# Interface substitutions in a minibinder against a DUF924 protein

The target is a bacterial DUF924 domain-containing protein.

Target sequence: MADPLIDEIVEYWFGEDVKPYWFAPTPSFDRQVADMLREPYGRAAAGALDPWLGDVDGCLALCILLDQVPRNVFRGTPQAFATDEKALAVARHVIKNEFDLECTPEERLFLYLPFEHHEDLDSQRLSVRLIRERVQAPELIEWAERHLAVIERFGRFPHRNAILARESTAEEVEFLKQPGAAF

Starting binder sequence: MTELERRAEAMRRALKALLEAGEEEFRRKHGISDEEAERYREIAYDLLDQLLDRRASFRDAKELAGEEPKLKRDAARLRSRALIELREEEAAA

Folding the sequences together gives this model.
Amino acid sequence: MADPLIDEIVEYWFGEDVKPYWFAPTPSFDRQVADMLREPYGRAAAGALDPWLGDVDGCLALCILLDQVPRNVFRGTPQAFATDEKALAVARHVIKNEFDLECTPEERLFLYLPFEHHEDLDSQRLSVRLIRERVQAPELIEWAERHLAVIERFGRFPHRNAILARESTAEEVEFLKQPGAAF
Amino acid sequence: MTELERRAEAMRRALKALLEAGEEEFRRKHGISDEEAERYREIAYDLLDQLLDRRASFRDAKELAGEEPKLKRDAARLRSRALIELREEEAAA
């Protein structure tokens, strides 16, 4: 029997009352995510939930916990990104086992976001390809292409510089003045 | 019929009903033509049968009951996967 916490996480995240906040979170939503998912996040980060890699639902829950939850819970701090490498490993495992092909396009998006969030050109190119071919939502393809363009141009996400105590270049400073530079 | 068999059959009927109830909307949203509809359904029902065959291997009714809360998610995934297989068949033809 699968861990019932997996189903709780997936059904919460894909609930109709949560979807509006995926890309437009509020402080109230961030607190809700912290109240519900901070403890499971800690277990995932520590490796205690690694057995969830055994099937598609476990992998989906891990991607949500390791990639999304810290962005809600630790917004504006380096800890928001602290488990990105572990989330990427889960996403690679998903692709290797073709678990994403069992999922809806909305679910696939969250299996691929770890690639989109990585400051690496190869991961960015993969995310764009997967989203174009296997999610096929025009707005999401545009978002993925915007992430790729930033990494092609700067090699990193300039909006993370202040958070990570990285000095911005002059070109990054000018980029950060533009509306929408912090995605 | 055993309790396990009764639950499995109830799940088959519930999942099939969910799949059928959502078909017209899904076909409209994703551009599945009337010409494609019969093949789409064949793929979807084959995938439904495969899922249920995996669940029929459960040892007892308690394990099977743990799968009941997922039926709407199962239906959504079956519809999505059937579309992918349909498009792959068409691309290979």

All structures and outcomes described here come from computation, and none from measurement.

## Helix 4 and the preceding loop

Trial 1 combines K70->Q, in the binder's loop before helix 4, with A76->K and S80->E in that helix, and is computed to be unfavorable. In the starting design, K70 forms a salt bridge with target D57, while A76 grazes target T104 and S80 rests against it. The variant cannot be placed reliably on the target, and no single substitution can be blamed. The starting sequence remains the working design.

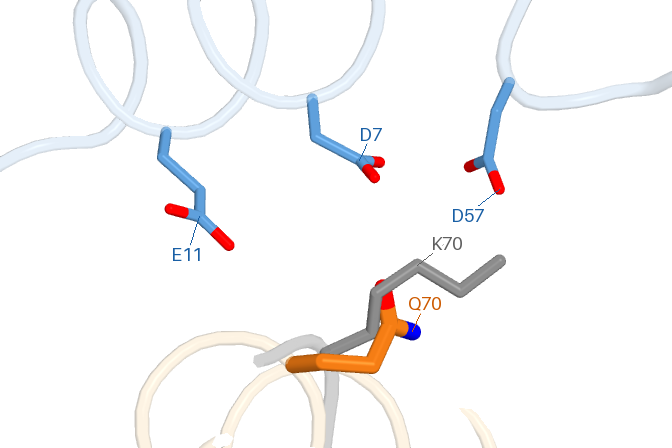
K70->Q, with the variant overlaid on the earlier pose near target D7, E11 and D57; the old side chain is gray, the new one orange and target residues blue. Throughout, dashed lines are the polar contacts of just the one model drawn; the text follows the consensus of the predictions, so the two can differ.

Trial 2 introduces E88->R near the end of helix 4, and the modelled interface improves. Whereas the glutamate has no stable partner, the arginine forms a salt bridge with target E98, a pairing that apparently outweighs the nearby positive charge of target R134. Binder R81 and I84 also settle against target L101, although S80 loses its packing with target T104. R88 enters the working design.

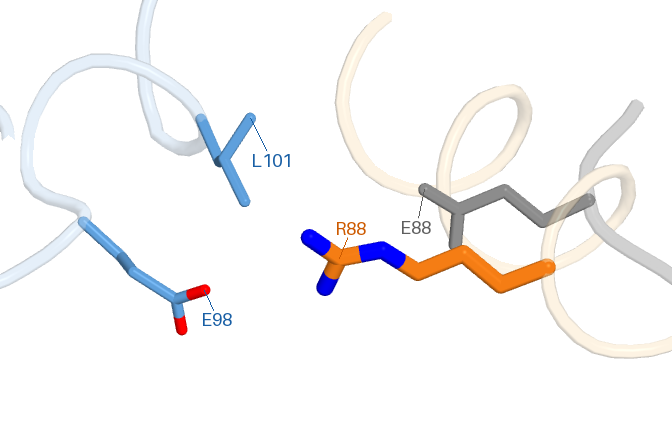
E88->R with target E98 and L101.

In trial 3, A76->L in helix 4 is predicted to weaken binding greatly. Leucine, like alanine, only brushes target T104, so its extra bulk brings no real packing. Binder S80 gains a hydrogen bond to target R108. These contacts do not explain so large a loss, and A76 is retained.

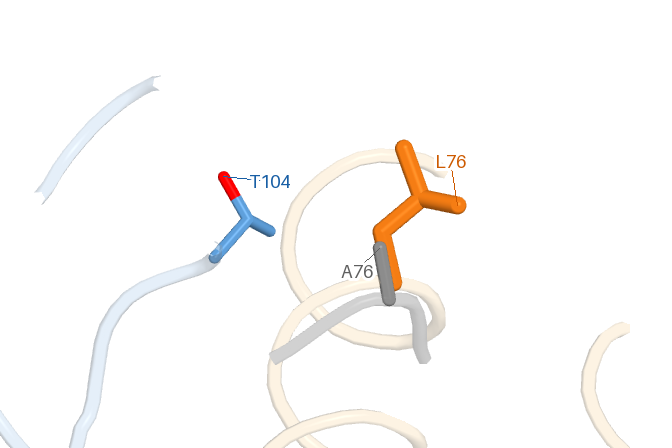
A76->L beside target T104.

Trial 4 places aromatic residues along helix 4 through R77->Y, S80->F and I84->W, and predicted affinity decreases sharply. In the working design, R77 forms salt bridges with target D57 and E107 and lies against E102 and C103. Binder S80 skims the target surface, while I84 packs against target L101 and R108. The variant has no dependable pose. Lost charge pairing and crowding by the rings are both plausible causes, and the set is discarded.

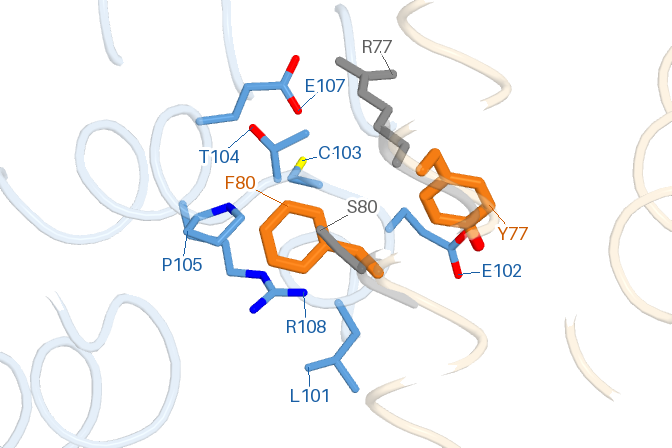
R77->Y and S80->F overlaid on the earlier pose, with target L101 through P105, E107 and R108.

Trial 5 makes R77->H alone and is computed to be strongly unfavorable. The model no longer settles on a binding arrangement. Histidine is shorter than arginine and mostly neutral, so it probably cannot replace the salt bridges to target D57 and E107. The working design keeps R77.

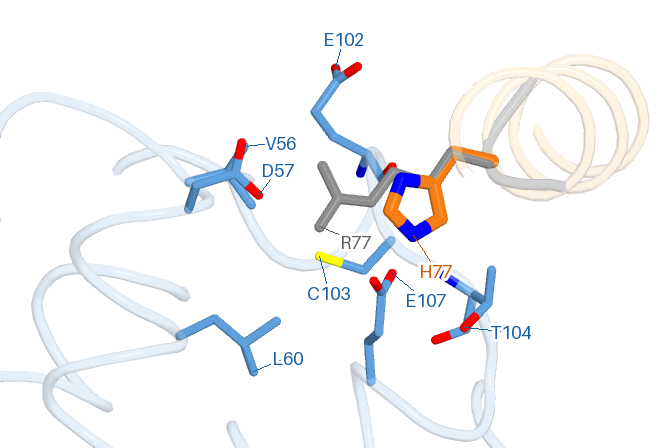
R77->H overlaid on the earlier pose, among target residues including D57, C103 and E107.

With S80->Y in trial 6, the modelled interface deteriorates. The serine lightly touches target C103, T104, P105 and R108, whereas the tyrosine packs against T104 and P105. Closer contact alone does not account for the result; a bulky ring may be awkward to accommodate here. The substitution is dropped.

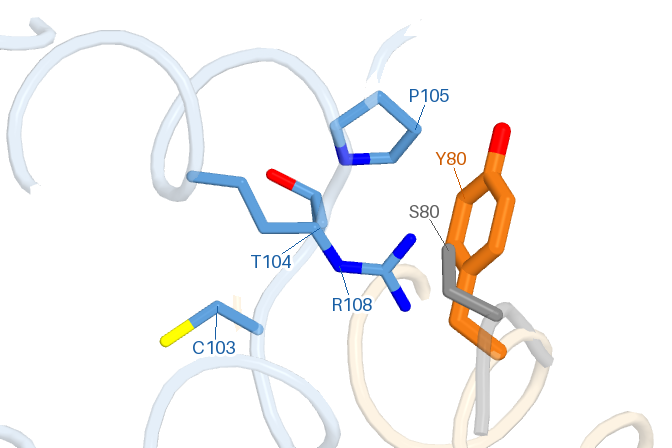
S80->Y with target C103, T104, P105 and R108.

Trial 7, I84->R, is predicted to weaken binding considerably. Isoleucine offers a nonpolar surface to target L101 and R108, and the arginine variant yields no trustworthy placement. A positive charge beside target R108, together with the loss of branched hydrophobic packing, may be responsible. I84 stays.

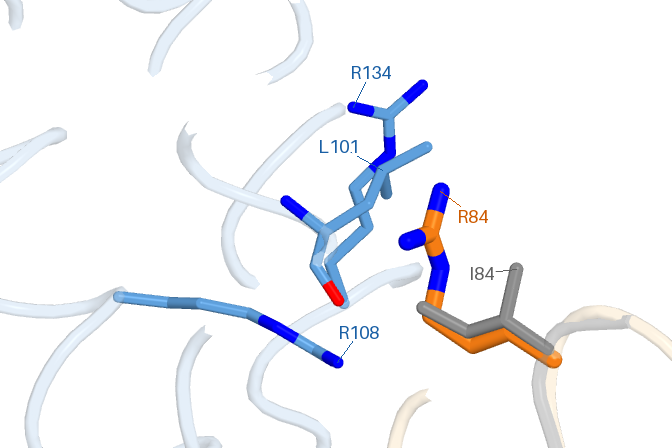
I84->R overlaid on the earlier pose, with target L101, R108 and R134.

In trial 8, S80->E leaves predicted affinity essentially unchanged. Glutamate replaces the glancing contacts of serine with packing against target T104 and P105. Tyrosine reaches the same residues and fares worse, which suggests that the site tolerates a flexible chain more readily than a ring. Serine remains in the working design.

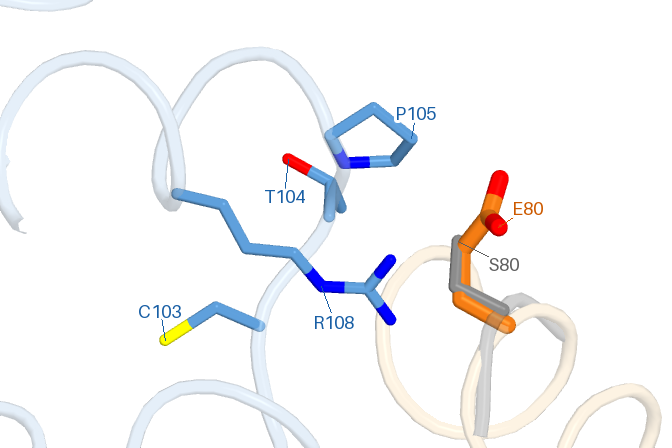
S80->E with target C103, T104, P105 and R108.

Trial 9 joins K70->Y, R77->L and S80->M, and the modelled interface deteriorates severely. The set removes the charges that pair K70 with target D7, its partner in the current model, and R77 with target D57 and E107. It also enlarges the lightly engaged S80. No reliable pose emerges, and none of the set is kept. Trial 5 makes the loss of R77 a likely contributor, although its share is not isolated here.

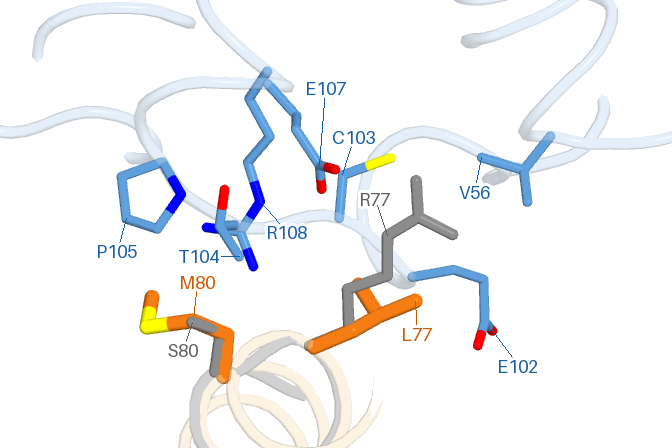
R77->L and S80->M overlaid on the earlier pose, with target V56, E102 through P105, E107 and R108.

## Binder position 81 and the target surface around L101 to P105

Trial 10 reverses a charge on helix 4 with R81->D, and predicted affinity decreases steeply. The arginine lies against target L101 and forms a salt bridge with E102, while the aspartate variant cannot be positioned with confidence. A short acidic side chain would probably forfeit that packing and repel target E102. The working design is unchanged.

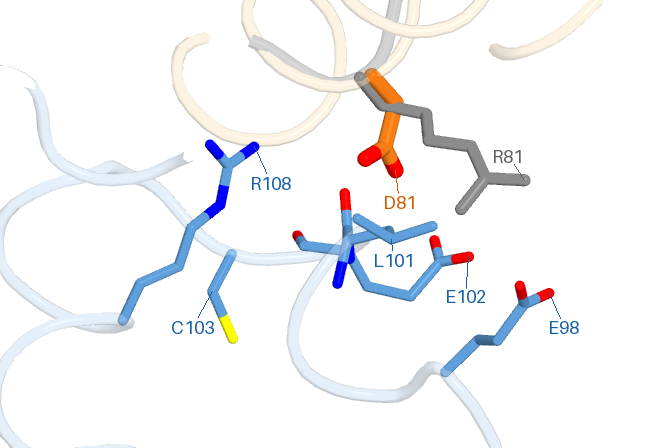
R81->D overlaid on the earlier pose, with target E98, L101, E102, C103 and R108.

Trial 11 makes R81->M at the same position and is predicted to strengthen binding. The binder shifts on the target, and methionine packs against target T104 in place of the arginine's contacts with L101 and E102. Binder helix 2 now participates: L51 meets target E102, and R54 lies against target L101 and hydrogen-bonds to its backbone. In exchange, K70 loses its salt bridge to target D7, and R73 and R77 lose packing with target V10 and E102, respectively. The benefit may therefore arise from the whole rearrangement as much as from the flexible, nonpolar side chain itself. M81 is carried forward.

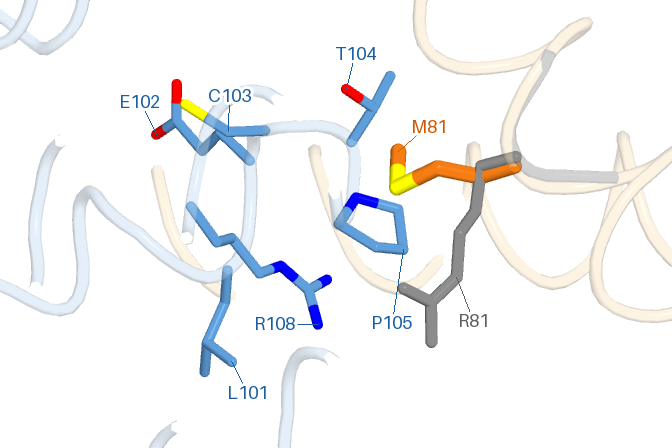
R81->M, with the old binder overlaid on the new pose beside target L101 through P105 and R108.

Trial 12 combines K62->H in helix 3 with M81->H and I84->F in helix 4, a set computed to be highly unfavorable. H62 gives up the lysine's packing and salt bridge with target D55, and H81 trades packing against target T104 for a hydrogen bond to R108. In the shifted pose I84 rests on target P105, and F84 extends this contact to R134, V135 and Q136. Binder S80 gains packing with target T104, but R88 loses its hydrogen bonds to target Q136 and the V135 backbone. The new contacts seem not to compensate for those lost, and the set is rejected.

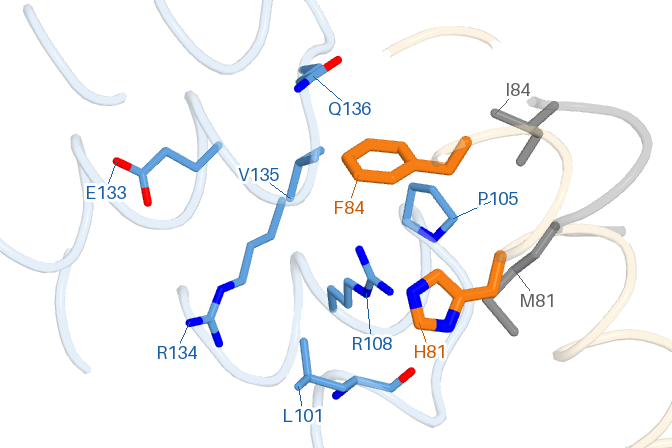
M81->H and I84->F among target residues including P105, R108, R134, V135 and Q136.

Trial 13 isolates M81->H, and the modelled interface again deteriorates greatly. Histidine still packs against target T104 and adds P105, so the contacts offer no clear explanation. Its rigid, polar ring may fit less well than the pliable methionine, which is retained. Because this substitution suffices for a large loss, trial 12 says little about K62->H or I84->F individually.

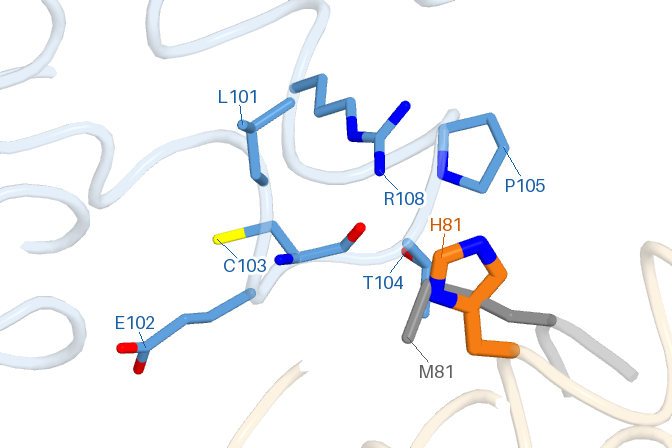
M81->H with target L101 through P105 and R108.

## The acidic target surface around D55, D57 and E107

Trial 14 brings together L52->V in helix 2, E67->Y in helix 3 and S80->E in helix 4, and predicted affinity increases. Position 52 has no persistent target contact before or after. Y67 packs against target D55, where the glutamate had no stable partner and may have been repelled. E80 turns a slight touch on target T104 into packing, though it sits near the like charge of E106. Elsewhere, binder R55 and R59 gain packing with target E102 and F99, respectively, while R54 loses its hydrogen bond to the target L101 backbone. Y67 is a plausible contributor, but no substitution is tested alone in this pose. All three join the working design.

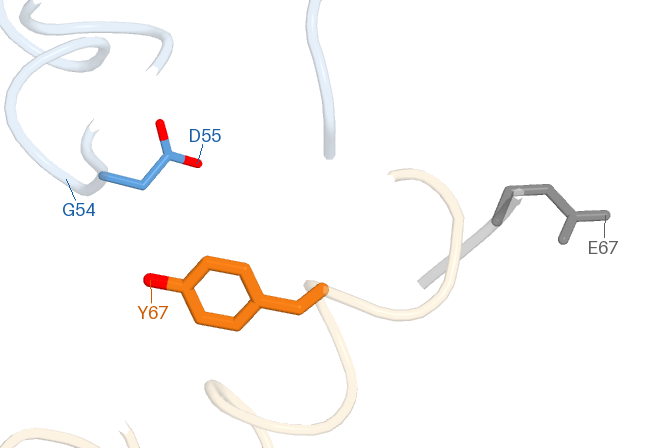
E67->Y, with the old binder overlaid on the new pose beside target G54 and D55.

Trial 15 makes the charge-conserving substitution R77->K, which is predicted to weaken binding. Lysine preserves the salt bridges to target D57 and E107 and the packing with T104 and E107, but loses the packing with C103. Binder K70 gains a salt bridge to target D57. Charge alone thus appears insufficient at position 77, where the longer reach and broad guanidinium group of arginine may fit better. R77 is kept.

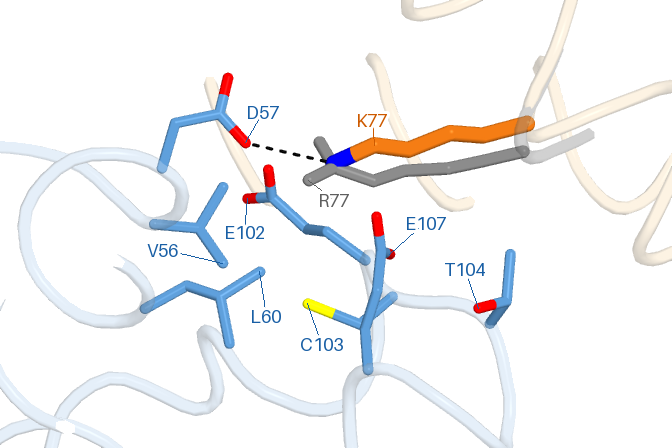
R77->K among target residues including D57, C103, T104 and E107.

## The interface as a whole

The best design overall is that of trial 14, which carries L52->V, E67->Y, S80->E, R81->M and E88->R. Its interface is modelled with confidence and is computed to be far more favorable than that of the start.

Final binder sequence: MTELERRAEAMRRALKALLEAGEEEFRRKHGISDEEAERYREIAYDLLDQLVDRRASFRDAKELAGYEPKLKRDAARLREMALIELRREEAAA

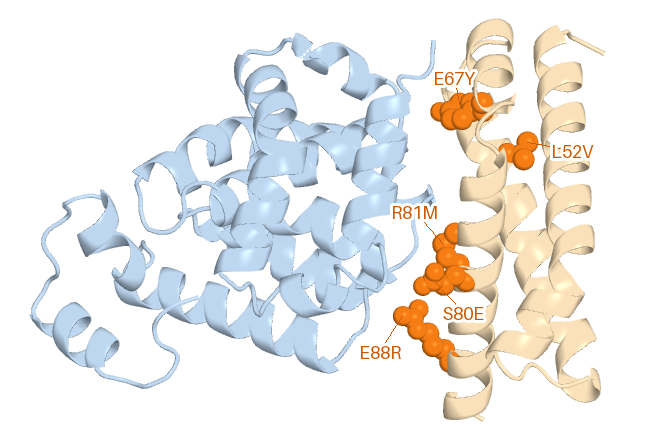
The final complex, with the target in pale blue, the binder in pale orange and side chains that differ from the start as orange spheres.

The predictions favor a binder that presents basic side chains to this largely acidic site. Arginine at position 77 has the clearest support, pairing with target D57 and E107 while packing against C103 and T104. Nearby, binder R73 forms salt bridges with target D7, E11 and D57, and K70 with target D55. On helix 2, R54 and R55 pair with target E98 and E102, respectively. Binder L51, F58, R59 and Y67 add packing, although none of these supporting residues is tested on its own.

Further along helix 4, the predictions favor nonpolar side chains facing target C103 to P105, namely methionine at 81 and isoleucine at 84. Arginine is preferred to glutamate at 88, where it hydrogen-bonds to target Q136 and the V135 backbone. Alanine suits position 76, and position 80 accepts serine or glutamate. The models argue against leucine at 76, histidine or even lysine at 77, tyrosine at 80, aspartate or histidine at 81, and arginine at 84. They also caution against adding a ring at 80 or 81 merely to touch more of the target, since extra packing there can accompany lower predicted affinity.